Side-chain swaps in an antibody Fv designed against long neurotoxin LNTX-2

The target was long neurotoxin LNTX-2 from Demansia vestigiata: RTCLKTPEVKSEPCPPGQEVCYTKAWRDRMCSFRGKVIELGCAATCPRQEPGKEITCCSTDDCNTHP

The starting design was an antibody Fv: VH: QVQLVQSGAEVKKPGSSVKVSCKASGGSFIRYVYGWVRQAPGQGLEWVGSVIPIDDDTNYARKFQGRVTITADKSSNIAYMELTSLRFEDTAVYYCARTRVYYGLSPSDRLDSDSVVWGQGTTVTVSS VL: QSALTQPPSASGSPGQSVTISCTGTYNNIGDHNSVSWYQQHAGKVPKLMIFEVSKRPSGVPDRFSGSKSGNTASLTVSGLQAEDEADYYCSSLDIKIDDLVFGGGTKLTVL

Co-folded model of the target and the binder:
Amino acid sequence: RTCLKTPEVKSEPCPPGQEVCYTKAWRDRMCSFRGKVIELGCAATCPRQEPGKEITCCSTDDCNTHP
Amino acid sequence: QVQLVQSGAEVKKPGSSVKVSCKASGGSFIRYVYGWVRQAPGQGLEWVGSVIPIDDDTNYARKFQGRVTITADKSSNIAYMELTSLRFEDTAVYYCARTRVYYGLSPSDRLDSDSVVWGQGTTVTVSS
Amino acid sequence: QSALTQPPSASGSPGQSVTISCTGTYNNIGDHNSVSWYQQHAGKVPKLMIFEVSKRPSGVPDRFSGSKSGNTASLTVSGLQAEDEADYYCSSLDIKIDDLVFGGGTKLTVL
């Protein structure tokens, strides 16, 4: 499996057993004007939902595109 | 370079609505947060809310919840703020401003010299 | 009424240092480092001078500095110049109400 990974937003091979690509987005406490932070990576299963974070998952190579 | 150009001054009656536009030029529209801040005559700055065009994520200050709608038109690169049920105390200059979306960076290095760009302001006067 | 308390005015002579305070609560200043400072000359739009308590955007002179202690943030302008005469506003995220909050502003006069 390959997924896009932050911070460089480039396709990288996932560790063995990590077949899920994810996007995690939230408003950072440090950012002016309630700015957004986006994290992209690999996981074994879709990361658990967290308060204040939007998490989406997909299972094809590099599917976690963020414009 | 990004420039934010806002629509012109408006005079409105109590109970009506106003929709202020904020046109972005000279940069990528969708990779920013567009915030709205107002300033009543002789007073300080007040948060209204924001939109993030990438996913239409919005945030509205509690004071304006239910009266404000903030949108983004990705095809024209225009952000909008609409405020309804206008009151005399809504008389203010309304500014749009933008800051960037961050990709997995440390919180400690989020801004640089051109991270916050302001529109010229739009005067909204609520008068009977 | 502002969620962050600033003195309404401050003054100093050219070459002196002036410090402007911004007092809030644990939920908006003490817990985290989201304090920003904005400069606004009369009739002009605000300009970001300090973010994340103490960081200066590129192009802002190093005579502008920020700090915080407990629930009070401070903006210090050293080597005061006539062009520093303006209104100064602090802002921060209040994590209890999930809103950005601003101070009431400080009018800085250069004597």
């Amino acid at each position: 499996r390959t997924c896009l990974k932050t911070p460089e937003v480039k396709s990288e091979p996932c560790p063995p057993g990590q077949e899920v690509c994810y996007t995690k987005a939230w408003r950072d406490r440090m950012c002016s004007f309630r700015g957004k932070v986006i994290e992209l990576g690999c996981a074994a299963t879709c990361p658990r939902q967290e308060p204040g974070k939007e998490i989406t998952c997909c299972s094809t190579d590099d599917c976690n595109t963020h414009p | 370079q990004v420039q934010l150009v806002q629509s012109g001054a408006e005079v409105k009656k109590p109970g009506s609505s106003v929709k202020v536009s904020c046109k972005a030029s000279g940069g990528s529209f969708i990779r920013y947060v567009y915030g709205w801040v107002r300033q009543a005559p002789g007073q300080g700055l007040e948060w209204v809310g924001s939109v993030i065009p990438i996913d239409d994520d919005t945030n509205y200050a509690r004071k304006f919840q239910g009266r404000v709608t903030i949108t983004a038109d990705k095809s024209s690169n225009i952000a909008y703020m609409e405020l309804t049920s206008l009151r005399f105390e809504d008389t203010a200059v309304y500014y749009c401003a933008r800051t960037r979306v961050y990709y997995g960076l440390s919180p400690s290095d989020r801004l640089d010299s051109d991270s916050v760009v302001w529109g010229q302001g739009t005067t909204v006067t609520v008068s009977s | 009424q502002s969620a962050l308390t600033q003195p309404p005015s401050a003054s100093g002579s050219p070459g002196q240092s002036v410090t402007i305070s911004c007092t809030g609560t644990y939920n908006n200043i003490g817990d985290h480092n989201s304090v920003s400072w904005y400069q606004q000359h009369a009739g002009k739009v605000p300009k970001l001078m300090i973010f994340e308590v103490s960081k200066r955007p590129s192009g802002v002179p190093d005579r502008f500095s920020g700090s915080k202690s407990g629930n009070t943030a401070s903006l210090t302008v050293s080597g005061l110049q006539a062009e520093d005469e303006a209104d100064y506003y602090c802002s921060s995220l209040d994590i209890k109400i999930d809103d950005l909050v601003f101070g009431g502003g400080t009018k800085l006069t250069v004597l």

Binder residues are marked HC (heavy chain) or LC (light chain) and numbered sequentially along each chain; unmarked residues belong to the toxin. The site centred on the toxin loop from Asp28 to Gly35 and its flanking strands. It offered hydrophobic side chains at Met30, Phe33 and Ile38, positive charges at Arg27, Arg29, Arg34 and Lys36, and the nearby C-terminal His66 and Pro67. Every structure, gain, loss and neutral effect described here was computed rather than measured. Each trial began from the best design so far, the parent sequence, which only an improvement replaced.

The first trial put isoleucine in place of LC Asp98, which made a salt bridge and a backbone hydrogen bond to Arg34. Given this swap, the variant was expected to fall short of the parent sequence in binding the toxin. Its pose was uncertain, but isoleucine cannot pair with a charge, so the lost salt bridge was the likely cause.

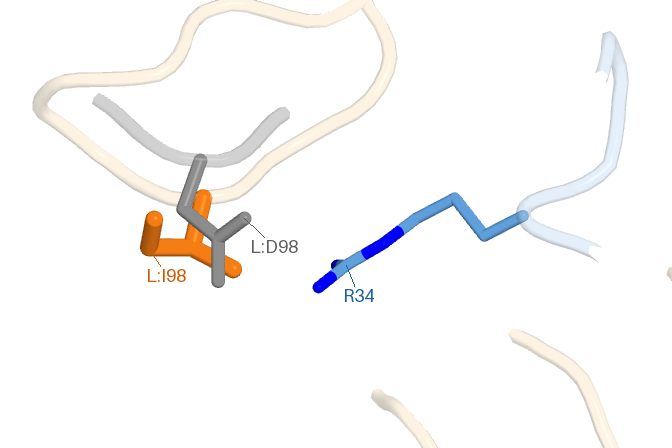
Isoleucine (orange) in place of LC Asp98 (gray), beside toxin Arg34 (blue). These views use one predicted model apiece and draw its polar contacts as dashes; the text follows the consensus of the predictions, so the two can differ.

The second trial put glutamate in place of HC Tyr102 and glutamine in place of LC Leu93. The tyrosine lay against Cys31 and paired its backbone with Lys36 and Ile38, while the leucine touched Arg29 and Arg34. This variant was predicted to bind worse. No reliable pose emerged, though either polar replacement could have sacrificed nonpolar packing.

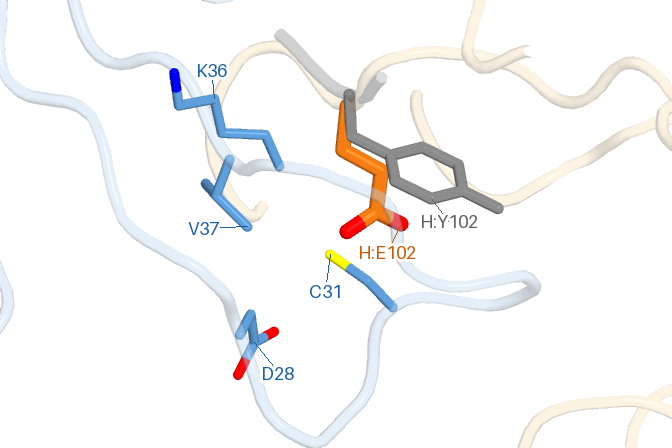
Glutamate in place of HC Tyr102, with Asp28, Cys31, Lys36 and Val37.

The third trial put serine in place of HC Ile52, which touched Lys36, isoleucine in place of HC Leu105, which had no lasting contact, and tryptophan in place of LC Leu93, beside Arg29 and Arg34. With these swaps, affinity was predicted to decrease. The contacts were unresolved; serine may have left a gap, or tryptophan may have crowded the arginines.

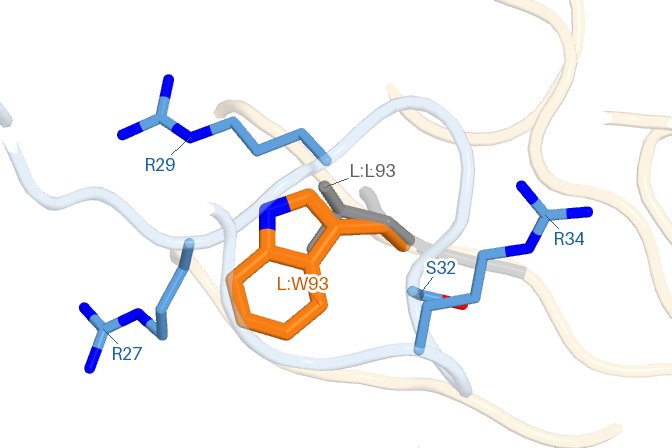
Tryptophan in place of LC Leu93, with Arg27, Arg29, Ser32 and Arg34.

The fourth trial put glutamate in place of HC Asp57, serine in place of HC Pro107 and asparagine in place of LC Asp98. These had respectively formed salt bridges with Arg27 and Lys36, rested on Met30, and paired with Arg34. Carrying all three swaps, the binder was expected to attach less firmly. It could not be placed with confidence, but removing the charge opposite Arg34 was one possible cost.

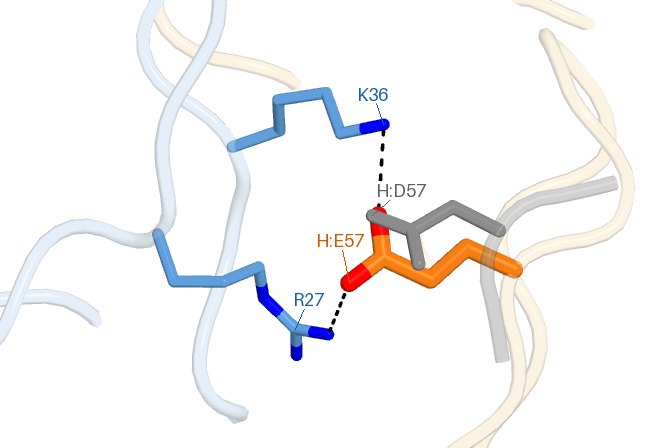
Glutamate in place of HC Asp57, with Arg27 and Lys36.

The fifth trial put phenylalanine in place of HC Tyr102, against Cys31, and valine in place of LC Ile95, against Arg29. Carrying both, the binder was predicted to bind like the parent sequence, which was retained. Although the pose was doubtful, this suggested that neither the tyrosine hydroxyl nor the extra carbon of isoleucine was essential.

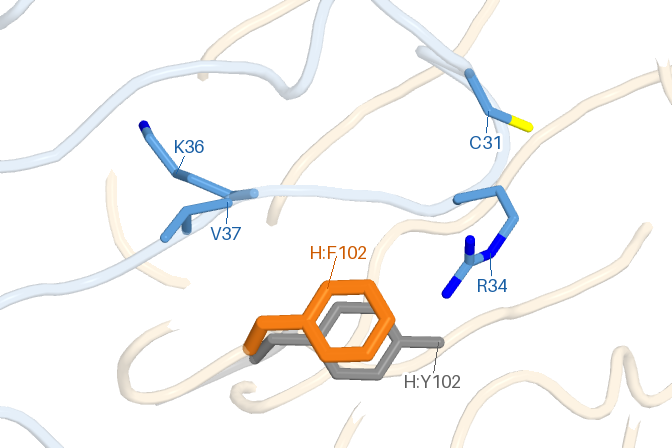
Phenylalanine in place of HC Tyr102, with Cys31, Arg34, Lys36 and Val37.

The sixth trial put glutamine in place of HC Tyr103, which touched Val9, Ile38 and His66, and leucines in place of LC Ile95, against Arg29, and LC Asp99, which grazed Arg34. Together these weakened predicted binding. No dependable structure resulted, though taking an aromatic ring off a largely nonpolar patch may have contributed.

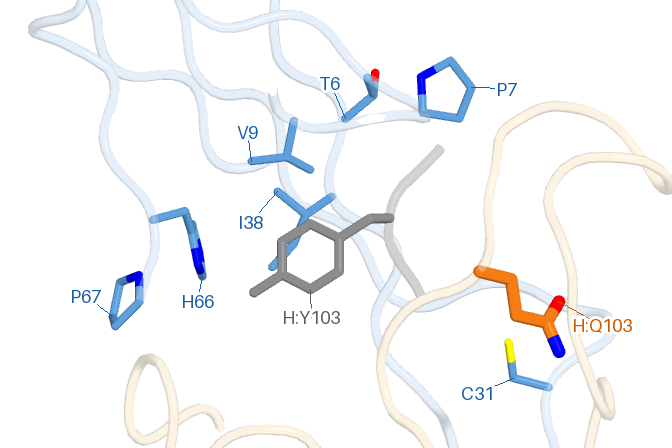
Glutamine in place of HC Tyr103, overlaid on the parent pose near Val9, Ile38 and His66.

The seventh trial put aspartate in place of LC Leu93, beside Arg29 and Arg34, and tyrosine in place of LC Leu100, beside Phe33 and Arg34. Given these swaps, the variant was expected to roughly equal the parent sequence, and it was not kept. The aspartate formed a salt bridge with Arg34, and the tyrosine retained both neighbours. Hydrogen bonds to Pro67 and Ser32 disappeared elsewhere, perhaps offsetting the gain.

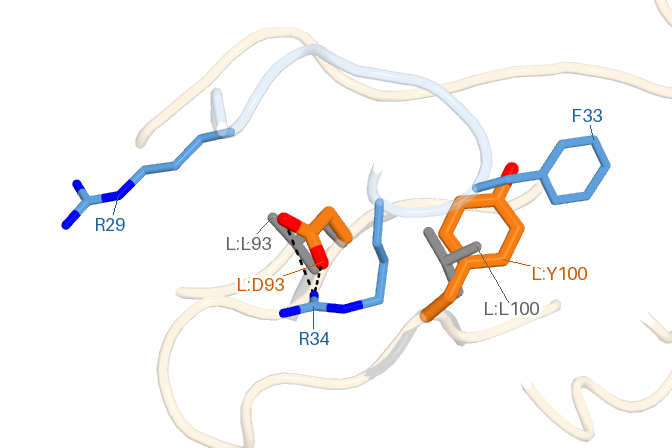
Aspartate and tyrosine in place of LC Leu93 and LC Leu100, near Arg29, Phe33 and Arg34, with the parent overlaid on the new pose.

The eighth trial put aspartate in place of HC Thr58, which brushed Arg27, and tyrosine in place of LC Asp98, the partner of Arg34. This variant was predicted to bind worse. Its geometry was uncertain, but every variant lacking LC Asp98 had now lost ground, consistent with a need for negative charge there.

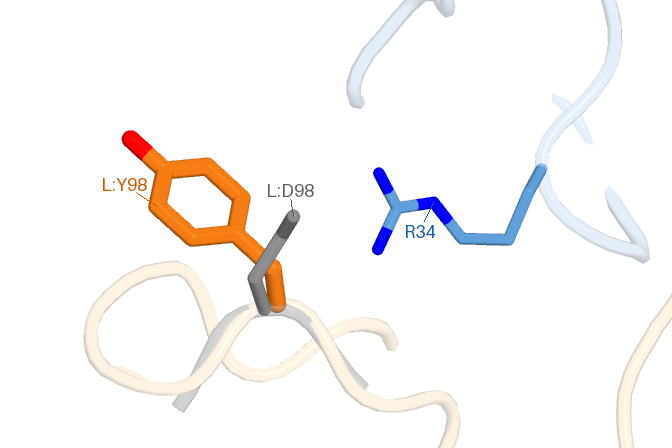
Tyrosine in place of LC Asp98, overlaid on the parent pose beside Arg34.

The ninth trial repeated glutamate in place of HC Asp57, opposite Arg27 and Lys36, and serine in place of HC Pro107, on Met30. With only these swaps, affinity was predicted to decrease, so the pair was costly even with LC Asp98 intact. Without a trustworthy pose, misaligned salt bridges and a loosened HC loop both remained possible.

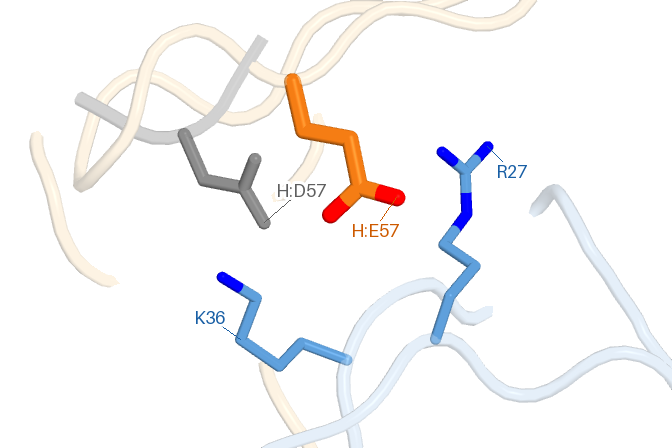
Arg27 and Lys36 beside glutamate in place of HC Asp57.

The tenth trial put serine in place of HC Gly104, whose backbone hydrogen-bonded to that of Ile38. Carrying serine, the binder was expected to attach less firmly. The new contacts were unclear, but such close backbone pairing may have left little room for a side chain.

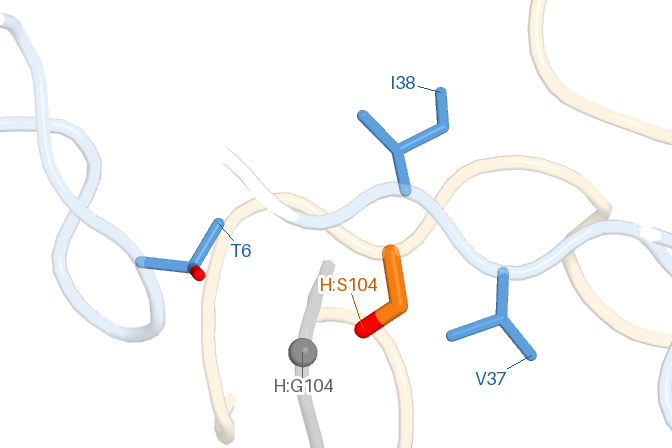
Serine in place of HC Gly104, overlaid on the parent pose near Thr6, Val37 and Ile38.

The eleventh trial put serine in place of LC Phe51, a framework residue without stable toxin contact, and methionine in place of LC Glu52, against Met30. Carrying both, the binder was predicted to bind better than the parent sequence and replaced it. The serine made no lasting contact, the methionine lay on Met30, and the HC gained contacts with Phe33 and Arg34, although a hydrogen bond to Ser32 was lost. A nonpolar partner probably suited Met30 better than a carboxylate, but neither swap was tested alone.

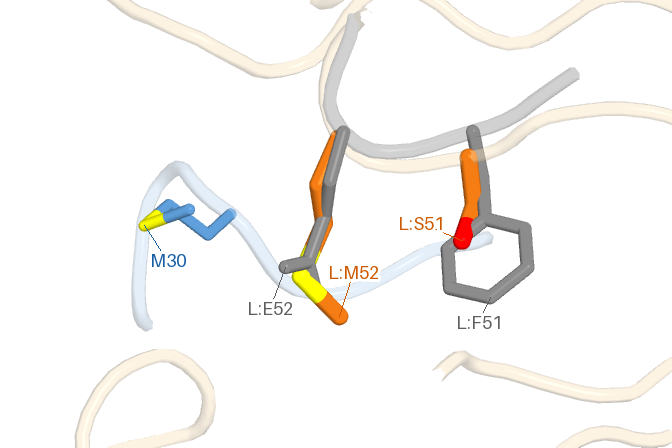
Serine and methionine in place of LC Phe51 and LC Glu52, with Met30.

The twelfth trial put asparagine in place of LC His32, which leaned on Arg29. The swap strengthened predicted binding and was carried forward. Asparagine only skimmed Arg29 and Met30, but LC Ser34 now paired its backbone with Arg29 and touched Met30, while the HC Thr58 backbone bonded to Arg27. The smaller side chain may have let neighbouring residues settle closer.

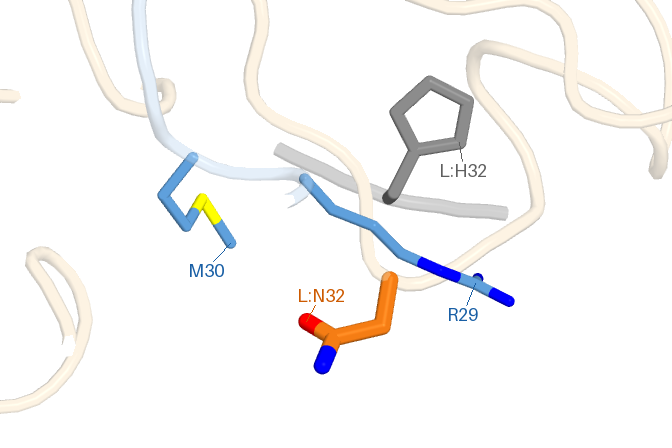
Asparagine in place of LC His32, with Arg29 and Met30.

The thirteenth trial put tyrosine in place of HC Ile54, which touched His66 and Pro67. Given this swap, the variant was expected to fall short of the parent sequence. The ring reached Ile38 and kept His66 but left Pro67, and HC Arg31 lost its hydrogen bond there. Disturbing the toxin's tail may have outweighed the new packing in this background.

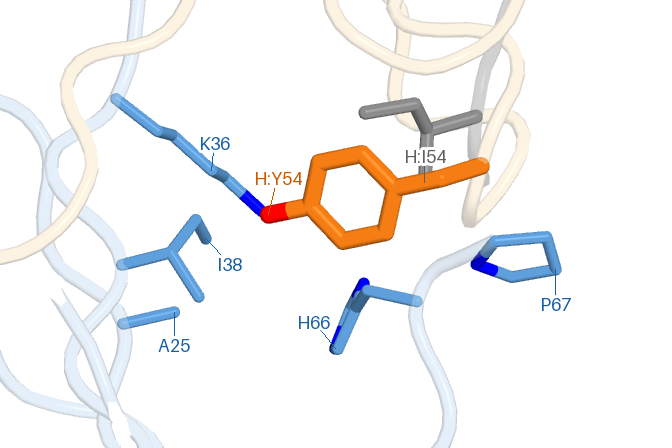
Tyrosine in place of HC Ile54, near Ile38, His66 and Pro67.

The fourteenth trial put asparagine in place of HC Arg31, which hydrogen-bonded to the Pro67 backbone. The asparagine variant was predicted to bind worse. The new residue, probably too short to reach, made no persistent contact. HC Ile30 also left Pro67, and hydrogen bonds to Phe33 and Arg27 vanished, apparently without compensation.

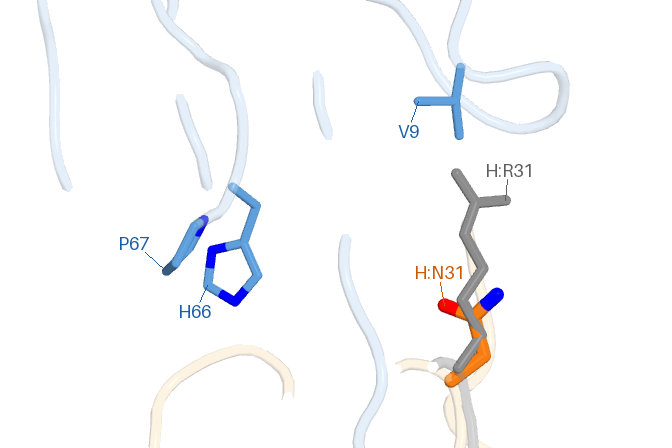
Asparagine in place of HC Arg31, with Val9, His66 and Pro67.

The fifteenth trial put isoleucine in place of HC Thr99, which sat against Ser32 and Phe33. With this swap, affinity was predicted to decrease sharply. No credible pose was found, but the pocket around Phe33 may have been too tight for the larger side chain, or have depended on the threonine hydroxyl.

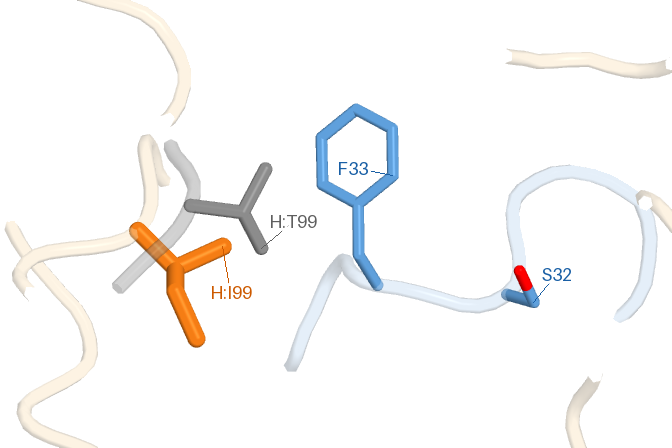
Isoleucine in place of HC Thr99, with Ser32 and Phe33.

The sixteenth trial put asparagines in place of HC Val101, against Lys36 and Ile38, and HC Ser106, hydrogen-bonded to Asp28, with isoleucine in place of LC Leu93, beside Arg29 and Arg34. Carrying these, the binder was expected to attach less firmly. HC Asn101 kept its neighbours and added a hydrogen bond to the Lys36 backbone, but HC Asn106 lost Asp28 and LC Ile93 lost Arg29. With further losses at Pro67 and Ser32, the new bond was probably insufficient.

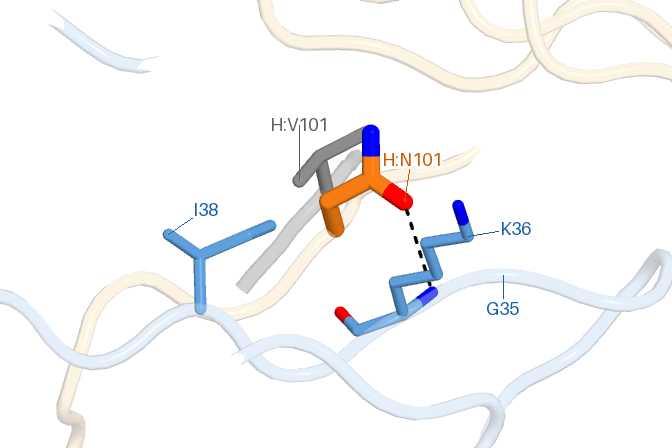
Asparagine in place of HC Val101, with Gly35, Lys36 and Ile38.

The seventeenth trial put asparagine in place of HC Arg31, bonded to Pro67, valine in place of HC Ile52, against Lys36, and tyrosine in place of HC Ile54, against His66 and Pro67. Carrying all three, the binder was predicted to bind better than the parent sequence and was kept. The asparagine had no stable contact, the valine stayed on Lys36, and the tyrosine met Ile38 and His66. Elsewhere, packing was gained on Phe33, Lys36 and His66 and lost on Arg34 and Pro67, along with a hydrogen bond to Phe33. Since the asparagine and tyrosine had each been unfavourable alone, the swaps appeared interdependent; perhaps smaller neighbours gave the ring room.

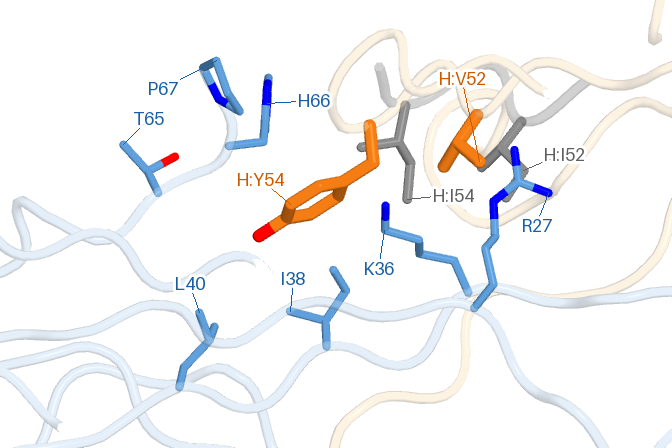
Valine and tyrosine in place of HC Ile52 and HC Ile54, near Lys36, Ile38, His66 and Pro67.

This design was the best overall and was predicted to bind far better than the start. It carried HC Asn31, HC Val52, HC Tyr54, LC Asn32, LC Ser51 and LC Met52: VH: QVQLVQSGAEVKKPGSSVKVSCKASGGSFINYVYGWVRQAPGQGLEWVGSVVPYDDDTNYARKFQGRVTITADKSSNIAYMELTSLRFEDTAVYYCARTRVYYGLSPSDRLDSDSVVWGQGTTVTVSS VL: QSALTQPPSASGSPGQSVTISCTGTYNNIGDNNSVSWYQQHAGKVPKLMISMVSKRPSGVPDRFSGSKSGNTASLTVSGLQAEDEADYYCSSLDIKIDDLVFGGGTKLTVL

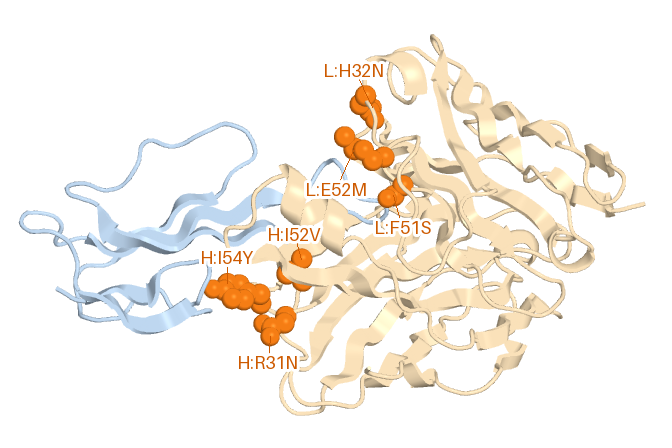
The final complex, with the toxin pale blue, the binder pale orange and the changed side chains as orange spheres.

The predictions favoured a binder that enclosed Phe33 in a largely hydrophobic pocket of HC Val37, HC Trp47, HC Ala97, HC Thr99, HC Val116, HC Trp118 and LC Leu100. Carboxylates met the surrounding positive charges, with LC Asp98 at Arg34, HC Asp55 at Lys36 and HC Asp57 at both Arg27 and Lys36. Along the Lys36 to Ile38 strand, the preferred arrangement was backbone pairing through an aromatic residue at HC 102 and glycine at HC 104, with HC Val101 and HC Tyr103 covering Ile38. Met30 was best served by nonpolar neighbours such as HC Pro107 and LC Met52. Asparagine was preferred to histidine at LC 32, whereas tyrosine at HC 54 was favoured only alongside smaller residues at HC 31 and HC 52. The predictions argued against removing the charge at LC 98, adding a side chain at HC 104 and, most strongly, putting the bulkier isoleucine at HC 99.